# Editing a minibinder against a Cyanovirin-N domain-containing protein

Target, a Cyanovirin-N domain-containing protein from Aspergillaceae: MSSFAESSRDVRIENRGPETWLVCEAQAEDGSWQPAEINLDDVIGNDDGWFSRDTTGFTQSADDITFEFRGSEPWLEAELPTRDGGSRGRQGINLGLHITNNDGNLEWYVSIEIYHWGH

Starting minibinder, 93 residues: QYIPRVEFPKMRSSELVFKRLKEAIEAIKEFAKKHGVNLRVIISFKSTPKGRGFLLQIELFSPGSPPIELSEESDKLLKELKEYLIKKFGLNQ

Here is the predicted structure of the unmutated complex.
Amino acid sequence: MSSFAESSRDVRIENRGPETWLVCEAQAEDGSWQPAEINLDDVIGNDDGWFSRDTTGFTQSADDITFEFRGSEPWLEAELPTRDGGSRGRQGINLGLHITNNDGNLEWYVSIEIYHWGH
Amino acid sequence: QYIPRVEFPKMRSSELVFKRLKEAIEAIKEFAKKHGVNLRVIISFKSTPKGRGFLLQIELFSPGSPPIELSEESDKLLKELKEYLIKKFGLNQ
């Protein structure tokens, strides 16, 4: 599964009220460039000062939200308060590990393993 | 290996998406326990202005090794899992 960044251009974030959106042009299988976007607050949260892939709505508590490429990798960064109001320093999440371009559309993916014995 | 794809309909909120996802994962856990199998679930989220949804892709696996056989028995079990999920959640697929 490959990163969306390898087949997308004009990649940026946009503030849309209480939400941060990832916006780009993603290349479809036919070679055309299509407007694409995904609401990061639907897939990323703040869990006690860490970016969380299991919760949502990180933007409401975050400060200084930025996006930049570090080399070829698309990093989202922010200051995220802990439950006690403290700080863990600037936090980052590599969006290239979680977002794919599926025929010109951005999709967030996660993988889990379920064992027959549970837990 | 047959890899079933189970699509959940678009929903109005991320809270409902995660609630539905948790319910689906619990159902898959029950299936895994009942049949003595290990399952990898790939969850793909769509989150656009038109709505929120998710897709599950489900694989059999063995700890420490990849699945080594595509067989009618493995495919039958995964088809049973897909039918189970469709029926349990009222999905149109």
């Amino acid at each position: 599964m490959s990163s969306f960044a390898e087949s997308s251009r004009d990649v940026r974030i946009e503030n849309r009220g209480p939400e941060t959106w990832l916006v780009c042009e993603a290349q479809a299988e036919d070679g055309s460039w299509q407007p694409a976007e995904i609401n990061l607050d639907d897939v990323i949260g703040n869990d006690d000062g860490w970016f969380s892939r299991d919760t949502t709505g990180f933007t409401q508590s975050a400060d200084d939200i930025t996006f930049e490429f570090r080399g070829s990798e698309p990093w989202l960064e922010a200051e995220l308060p802990t439950r006690d109001g403290g700080s863990r320093g600037r936090q980052g999440i590599n969006l290239g590990l979680h977002i794919t371009n599926n025929d010109g559309n951005l999709e967030w993916y996660v993988s889990i393993e379920i064992y027959h014995w549970g837990h | 290996q047959y890899i079933p794809r189970v699509e959940f309909p678009k929903m109005r909120s991320s809270e409902l998406v995660f609630k539905r996802l948790k319910e689906a994962i619990e159902a898959i856990k029950e299936f895994a326990k009942k049949h003595g199998v290990n399952l990898r679930v790939i969850i793909s989220f769509k989150s656009t202005p038109k709505g929120r949804g998710f897709l599950l892709q489900i694989e059999l696996f063995s700890p420490g090794s990849p699945p080594i056989e595509l067989s009618e028995e493995s495919d039958k079990l995964l088809k049973e899992l897909k039918e189970y999920l469709i029926k349990k959640f009222g999905l149109n697929q």

The site centered on a target strand running from Glu107 to Ile114, which paired with the binder's second strand. The binder's first helix lay against target Ile112, Ile114 and Thr56, while its Ser47 and Arg52 met target Asp42. Below, residues belong to the binder unless assigned to the target.

All structures and effects came from comparing computer predictions, and none was measured. Each mutant was made from the baseline, the best design up to that point.

## The paired strand and the helix beside it

K29R+L39D+P49E was predicted to bind more weakly than the starting design. It had no reliable placement on the target. Lys29 and Leu39 had met target Ile114, and Pro49 had rested on target Trp21 and Glu37. The new acids may have suited neither the greasy isoleucine nor the nearby glutamate.

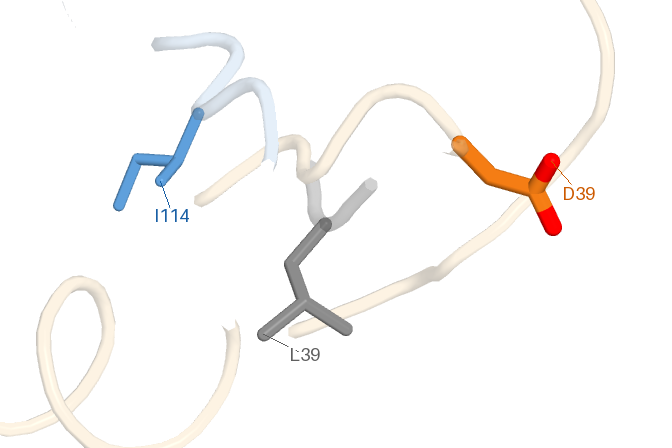
L39D overlaid on the baseline pose near target Ile114, with the old side chain gray, the new one orange and the target blue. Each close-up shows one of several predicted models, with close polar atoms joined by dashes; only those that persist from model to model count as bonds in the text.

I43V+F45Q was expected to enhance affinity greatly, and became the baseline. Both positions kept their backbone hydrogen bonds. The smaller Val43 now packed against target Val110, while Gln45 added a hydrogen bond to the backbone of target Asp42, which phenylalanine's ring could not supply. Ser14 also reached target Asp42, and Phe18 reached target Asp54 and Thr55. The pair may have let the helix settle closer.

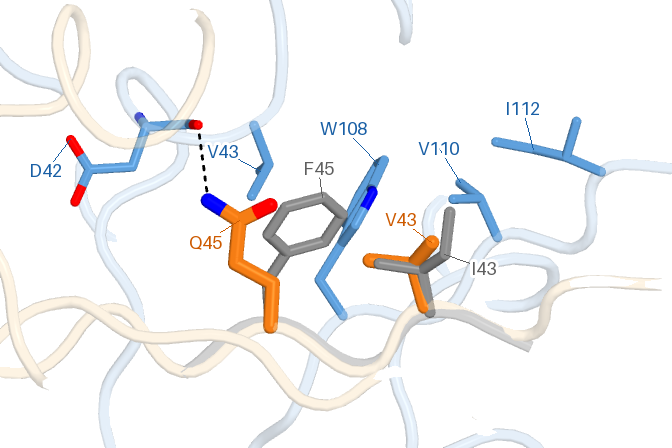
F45Q and I43V with target Asp42, Val43, Trp108 and Val110.

I28A+S47H was computed to be strongly unfavorable, and no dependable complex emerged. Alanine probably offered target Ile114 less cover than Ile28 had. Histidine may have been too bulky where Ser47 had hydrogen-bonded to target Asn39 and Asp42.

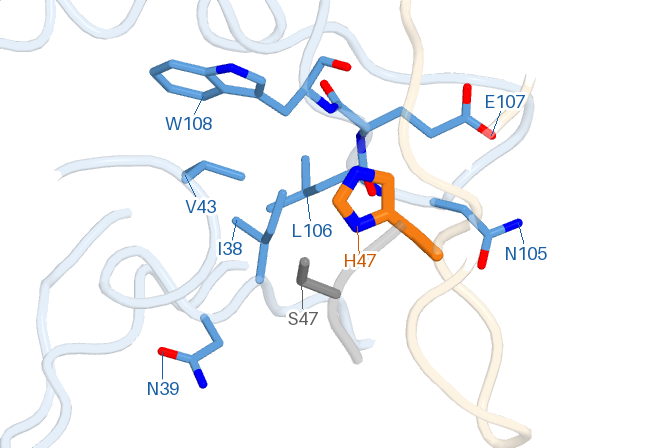
S47H overlaid on the baseline pose near target Ile38, Asn39 and Val43.

F18L+K29Y+A32S was predicted to bind far more weakly. Phe18 had lain against target Asp54 and Thr55, Lys29 against target Ile114, and Ala32 just within reach of target His116. The mutant's position was too uncertain to show which helix edit mattered.

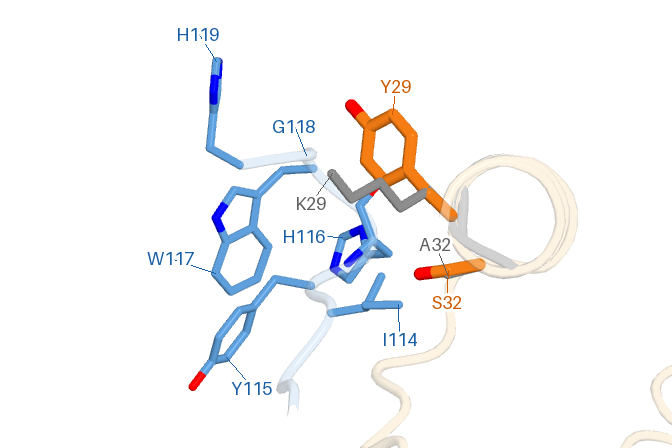
K29Y and A32S overlaid on the baseline pose near target Ile114 and His116.

S44V+G51F+G64F was expected to enhance affinity substantially and was carried forward as the baseline. Position 44 switched from target Tyr109 to Glu107, and Gln45 gained packing against target Trp108. Valine's branched side chain favors strands and may have steadied the pairing. Neither phenylalanine made a lasting target contact, but indirect contributions could not be excluded.

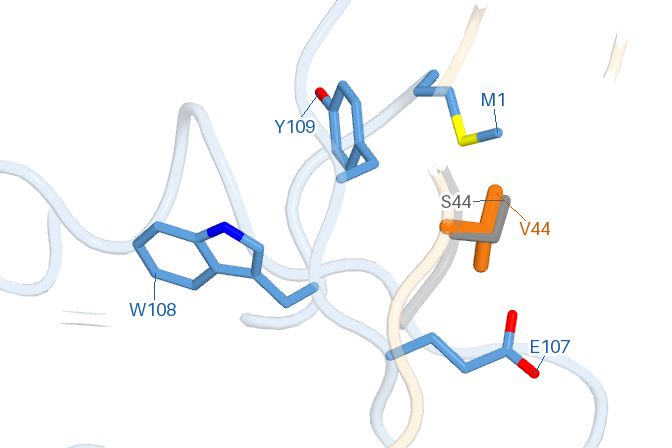
S44V with target Glu107, Trp108 and Tyr109.

## Charges and packing along the strand

R40M+K46E+R52K was computed to be highly unfavorable. Met40 could not keep arginine's salt bridge to target Glu113, and Glu46 placed a negative charge beside target Glu107, a likely repulsion. Lys52 preserved the salt bridge to target Asp42, yet the binder shifted and lost hydrogen bonds from Gln45 and Ser47.

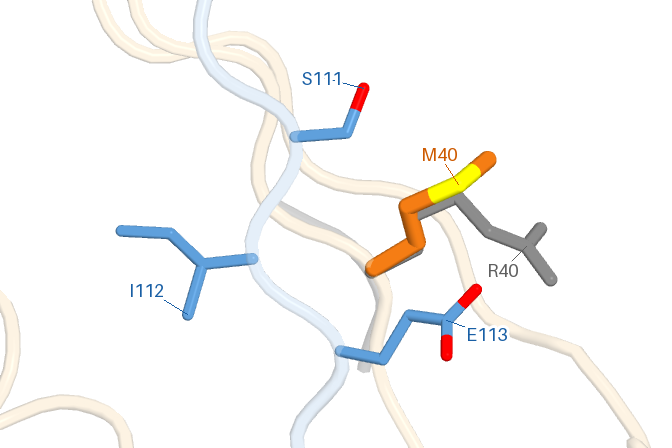
R40M with target Ser111, Ile112 and Glu113.

For K33G+V41F, predicted binding was much weaker, with no trustworthy docking arrangement. Lys33 had only grazed target His116, whereas Val41 had paired with the backbone of target Ile112. A large ring may have crowded that pairing, and glycine may have loosened the helix.

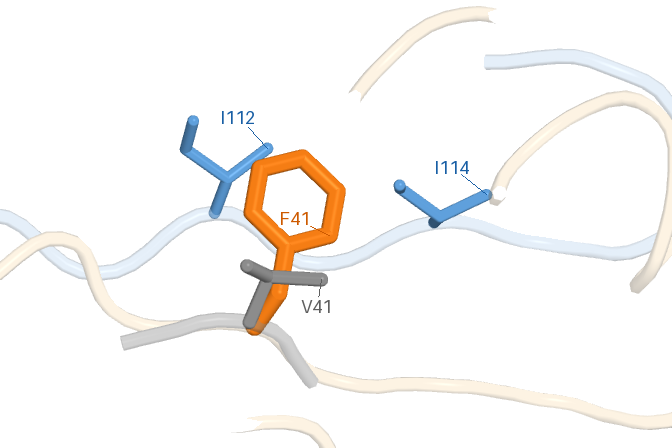
V41F overlaid on the baseline pose near target Ile112 and Ile114.

F18Y+K29L+I42T was expected to reduce affinity. Tyr18 added a hydrogen bond to the backbone of target Asp54, and Thr42 added one to target Ser111, which isoleucine had only brushed. Leu29 kept the contact with target Ile114 and reached target Gly118. These added contacts did not explain the decline.

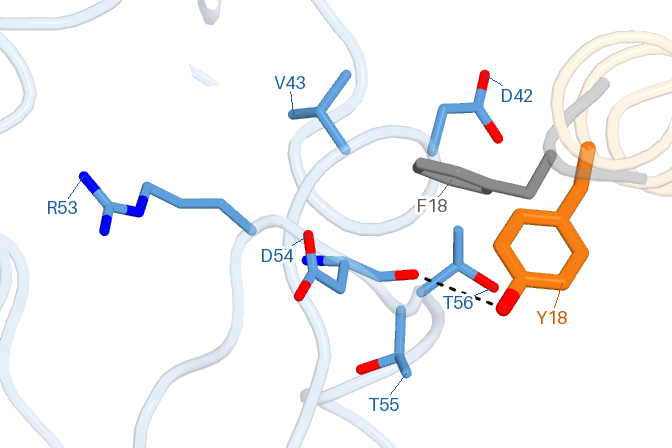
F18Y with target Asp54, Thr55 and Thr56.

R40Y+V43L+V44S was predicted to bind much more weakly. Tyr40 traded the salt bridge to target Glu113 for packing on target Ile114. Leu43 lost the backbone pairing with target Val110, and Ser44 left target Glu107. The binder moved, taking Ile25 and Ile28 off the target's isoleucines. Replacing both valines may have unsettled the strand.

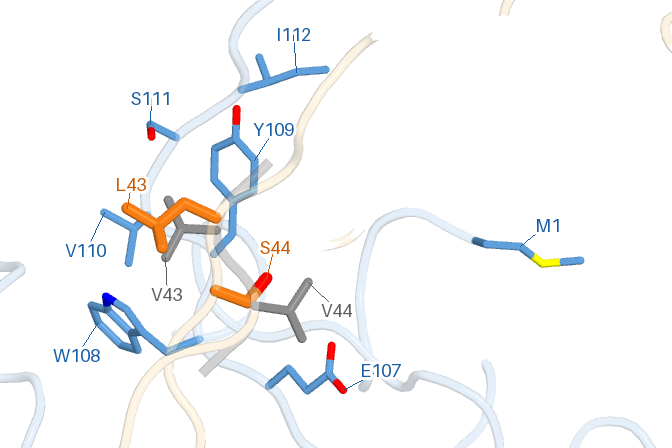
V43L and V44S with the target strand from Glu107 to Ile112.

## The helix against the target loop, and the strand's ends

F18M+S47L+T48I was computed to be unfavorable. Met18 still covered target Asp54 and Thr56, and position 48 stayed peripheral. Leu47 packed against target Ile38 and Val43 but gave up both of serine's hydrogen bonds, to target Asn39 and Asp42. Nonpolar contact was apparently a poor substitute there.

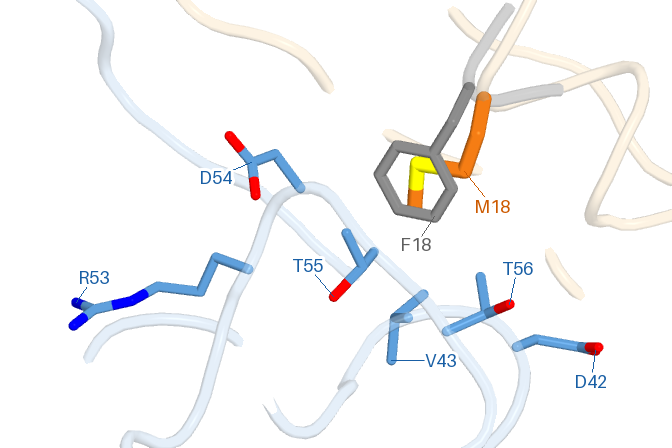
F18M with target Val43, Asp54 and Thr56.

Affinity was expected to fall with F18K+V44S. Lys18 kept only target Thr56 among the ring's partners, but hydrogen-bonded to the backbone of target Arg53. Ser44 returned to target Tyr109 and Gln45 lost its packing on target Trp108, reversing changes that had accompanied Val44.

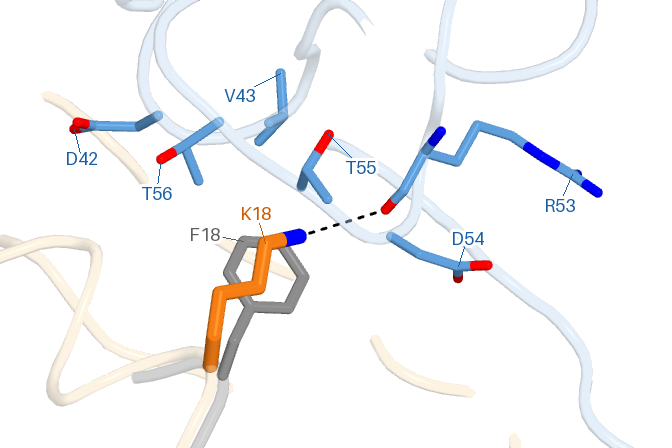
F18K with target Arg53, Asp54 and Thr56.

I28V+L39M was predicted to bind about as tightly as the baseline and was not kept. Val28 still packed against target Ile114, and Met39 retained the backbone hydrogen bond to it. Both replacements stayed hydrophobic, which probably accounted for the tolerance.

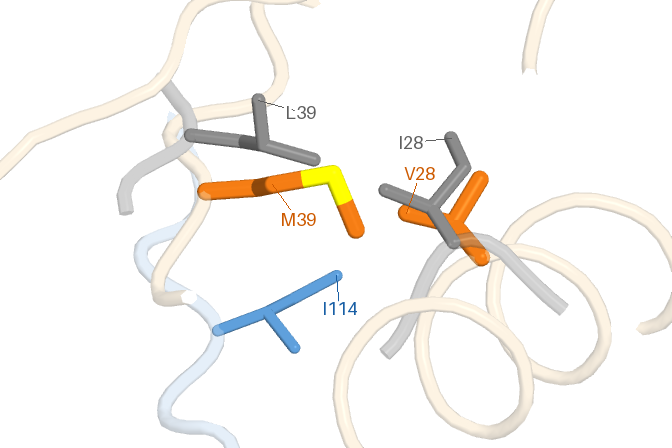
L39M and I28V with target Ile114.

V44L+Q45D+T48E was computed to be very unfavorable. Leu44 only skimmed target Glu107, the shorter Asp45 lost glutamine's hydrogen bonds to target Asp42 and Trp108, and Glu48 made no stable contact. Ser47 lost its hydrogen bonds too. This acidic part of the target plausibly repelled the two added carboxylates.

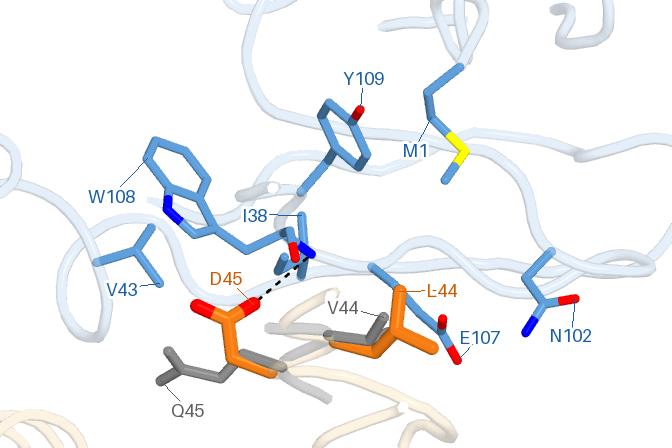
Q45D and V44L with target Val43, Glu107 and Trp108.

A large reduction in affinity was expected for S14D+F18D+V44I. Ile44 kept valine's contact with target Glu107, but Asp14 left target Asp42 and Asp18 left the target loop from Asp54 to Thr56. Each new aspartate replaced a residue that had faced a target aspartate, suggesting charge repulsion.

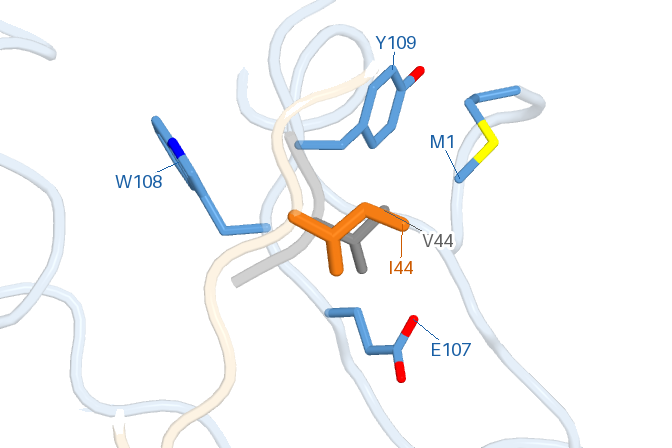
V44I with target Glu107, Trp108 and Tyr109.

F18K+R40K left predicted binding essentially unchanged, so the baseline stayed. Lys18 packed against target Val43, Asp54 and Thr56 and again bonded to the backbone of target Arg53. Lys40 lost the salt bridge to target Glu113, which was therefore either dispensable or compensated. The contrast with F18K+V44S pointed to Ser44 as that mutant's likelier liability.

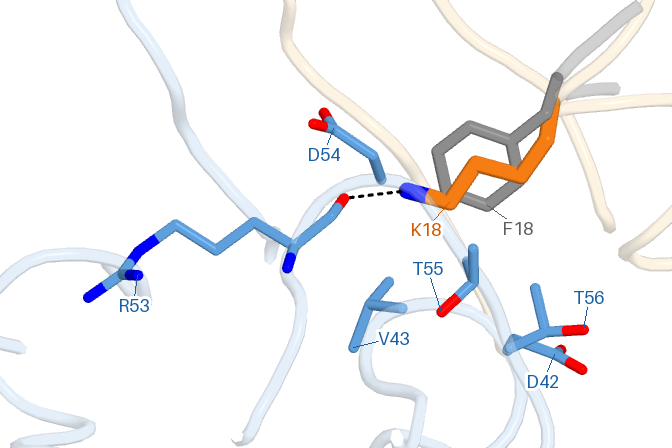
F18K with target Val43, Arg53, Asp54 and Thr56.

F18M+N38S+T48I was computed to be roughly neutral and was not adopted. Met18 covered the same target loop as phenylalanine, Ser38 maintained hydrogen bonding to target His116, and Ile48 had no persistent partner. Pro63 and Phe64 reached target Trp117, perhaps offsetting contacts lost by Val43 and Gln45. Since F18M+S47L+T48I shared two of these edits, Leu47 was the probable cause of its decline.

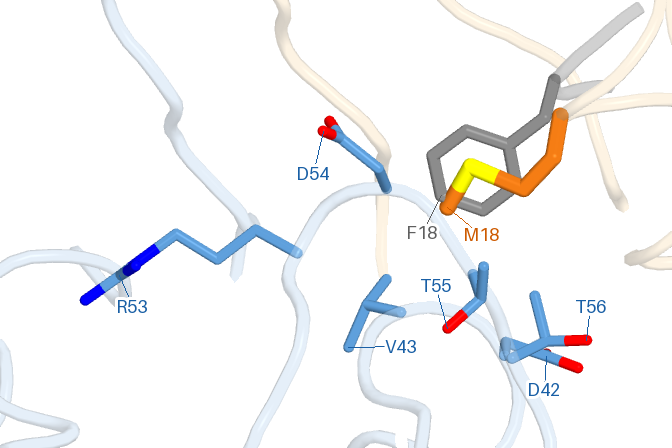
F18M with target Val43, Asp54, Thr55 and Thr56.

S14K+S47V was predicted to bind far more weakly. Lys14 formed a new salt bridge to target Asp42, but Val47 only packed against that residue, losing serine's hydrogen bonds to it and to target Asn39. Gln45 and Pro49 also lost contacts. The added charge pair apparently could not make up for those losses.

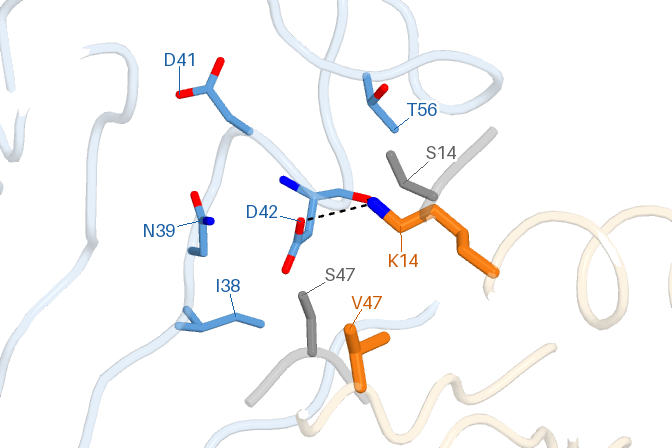
S47V and S14K with target Asn39, Asp42 and Thr56.

## The interface as a whole

The best design carried I43V+F45Q and S44V+G51F+G64F. It was predicted to bind far more tightly than the starting design, with a confidently modelled interface.

Its sequence: QYIPRVEFPKMRSSELVFKRLKEAIEAIKEFAKKHGVNLRVIVVQKSTPKFRGFLLQIELFSPFSPPIELSEESDKLLKELKEYLIKKFGLNQ

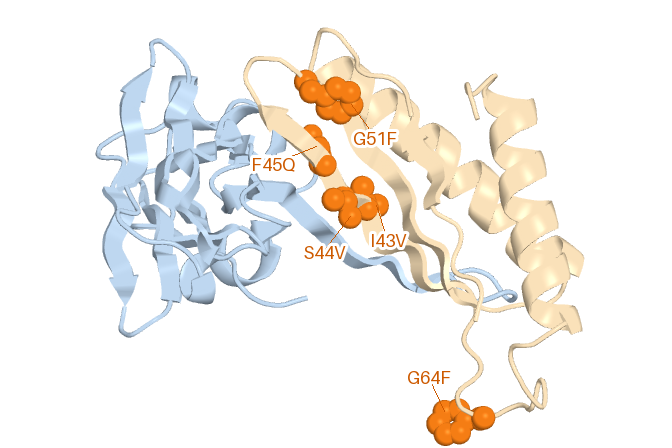
The final complex, with the target pale blue, the binder pale orange and side chains changed from the start as orange spheres.

The predictions favored a binder strand whose backbone paired at positions 39, 41, 43 and 45 with target Ile114, Ile112, Val110 and Trp108. Compact, branched valines suited 41, 43 and 44, and neutral glutamine suited 45. Position 47 seemed to need a small hydrogen-bonding side chain beside target Asp42, since every mutant replacing Ser47 was computed to be unfavorable. Lys46 and Arg52 complemented target Glu107 and Asp42.

On the helix, the predictions favored hydrophobic Ile25 and isoleucine or valine at 28 over target Ile112 and Ile114. Position 18 accommodated phenylalanine, methionine or lysine, all large enough to reach the target loop around Thr56.

The predictions argued against acids facing this acidic surface, notably at 14, 18, 45 and 46, and against bulkier residues at 41, 43 and 47. Because edits always came in groups, these single-position preferences remained inferences.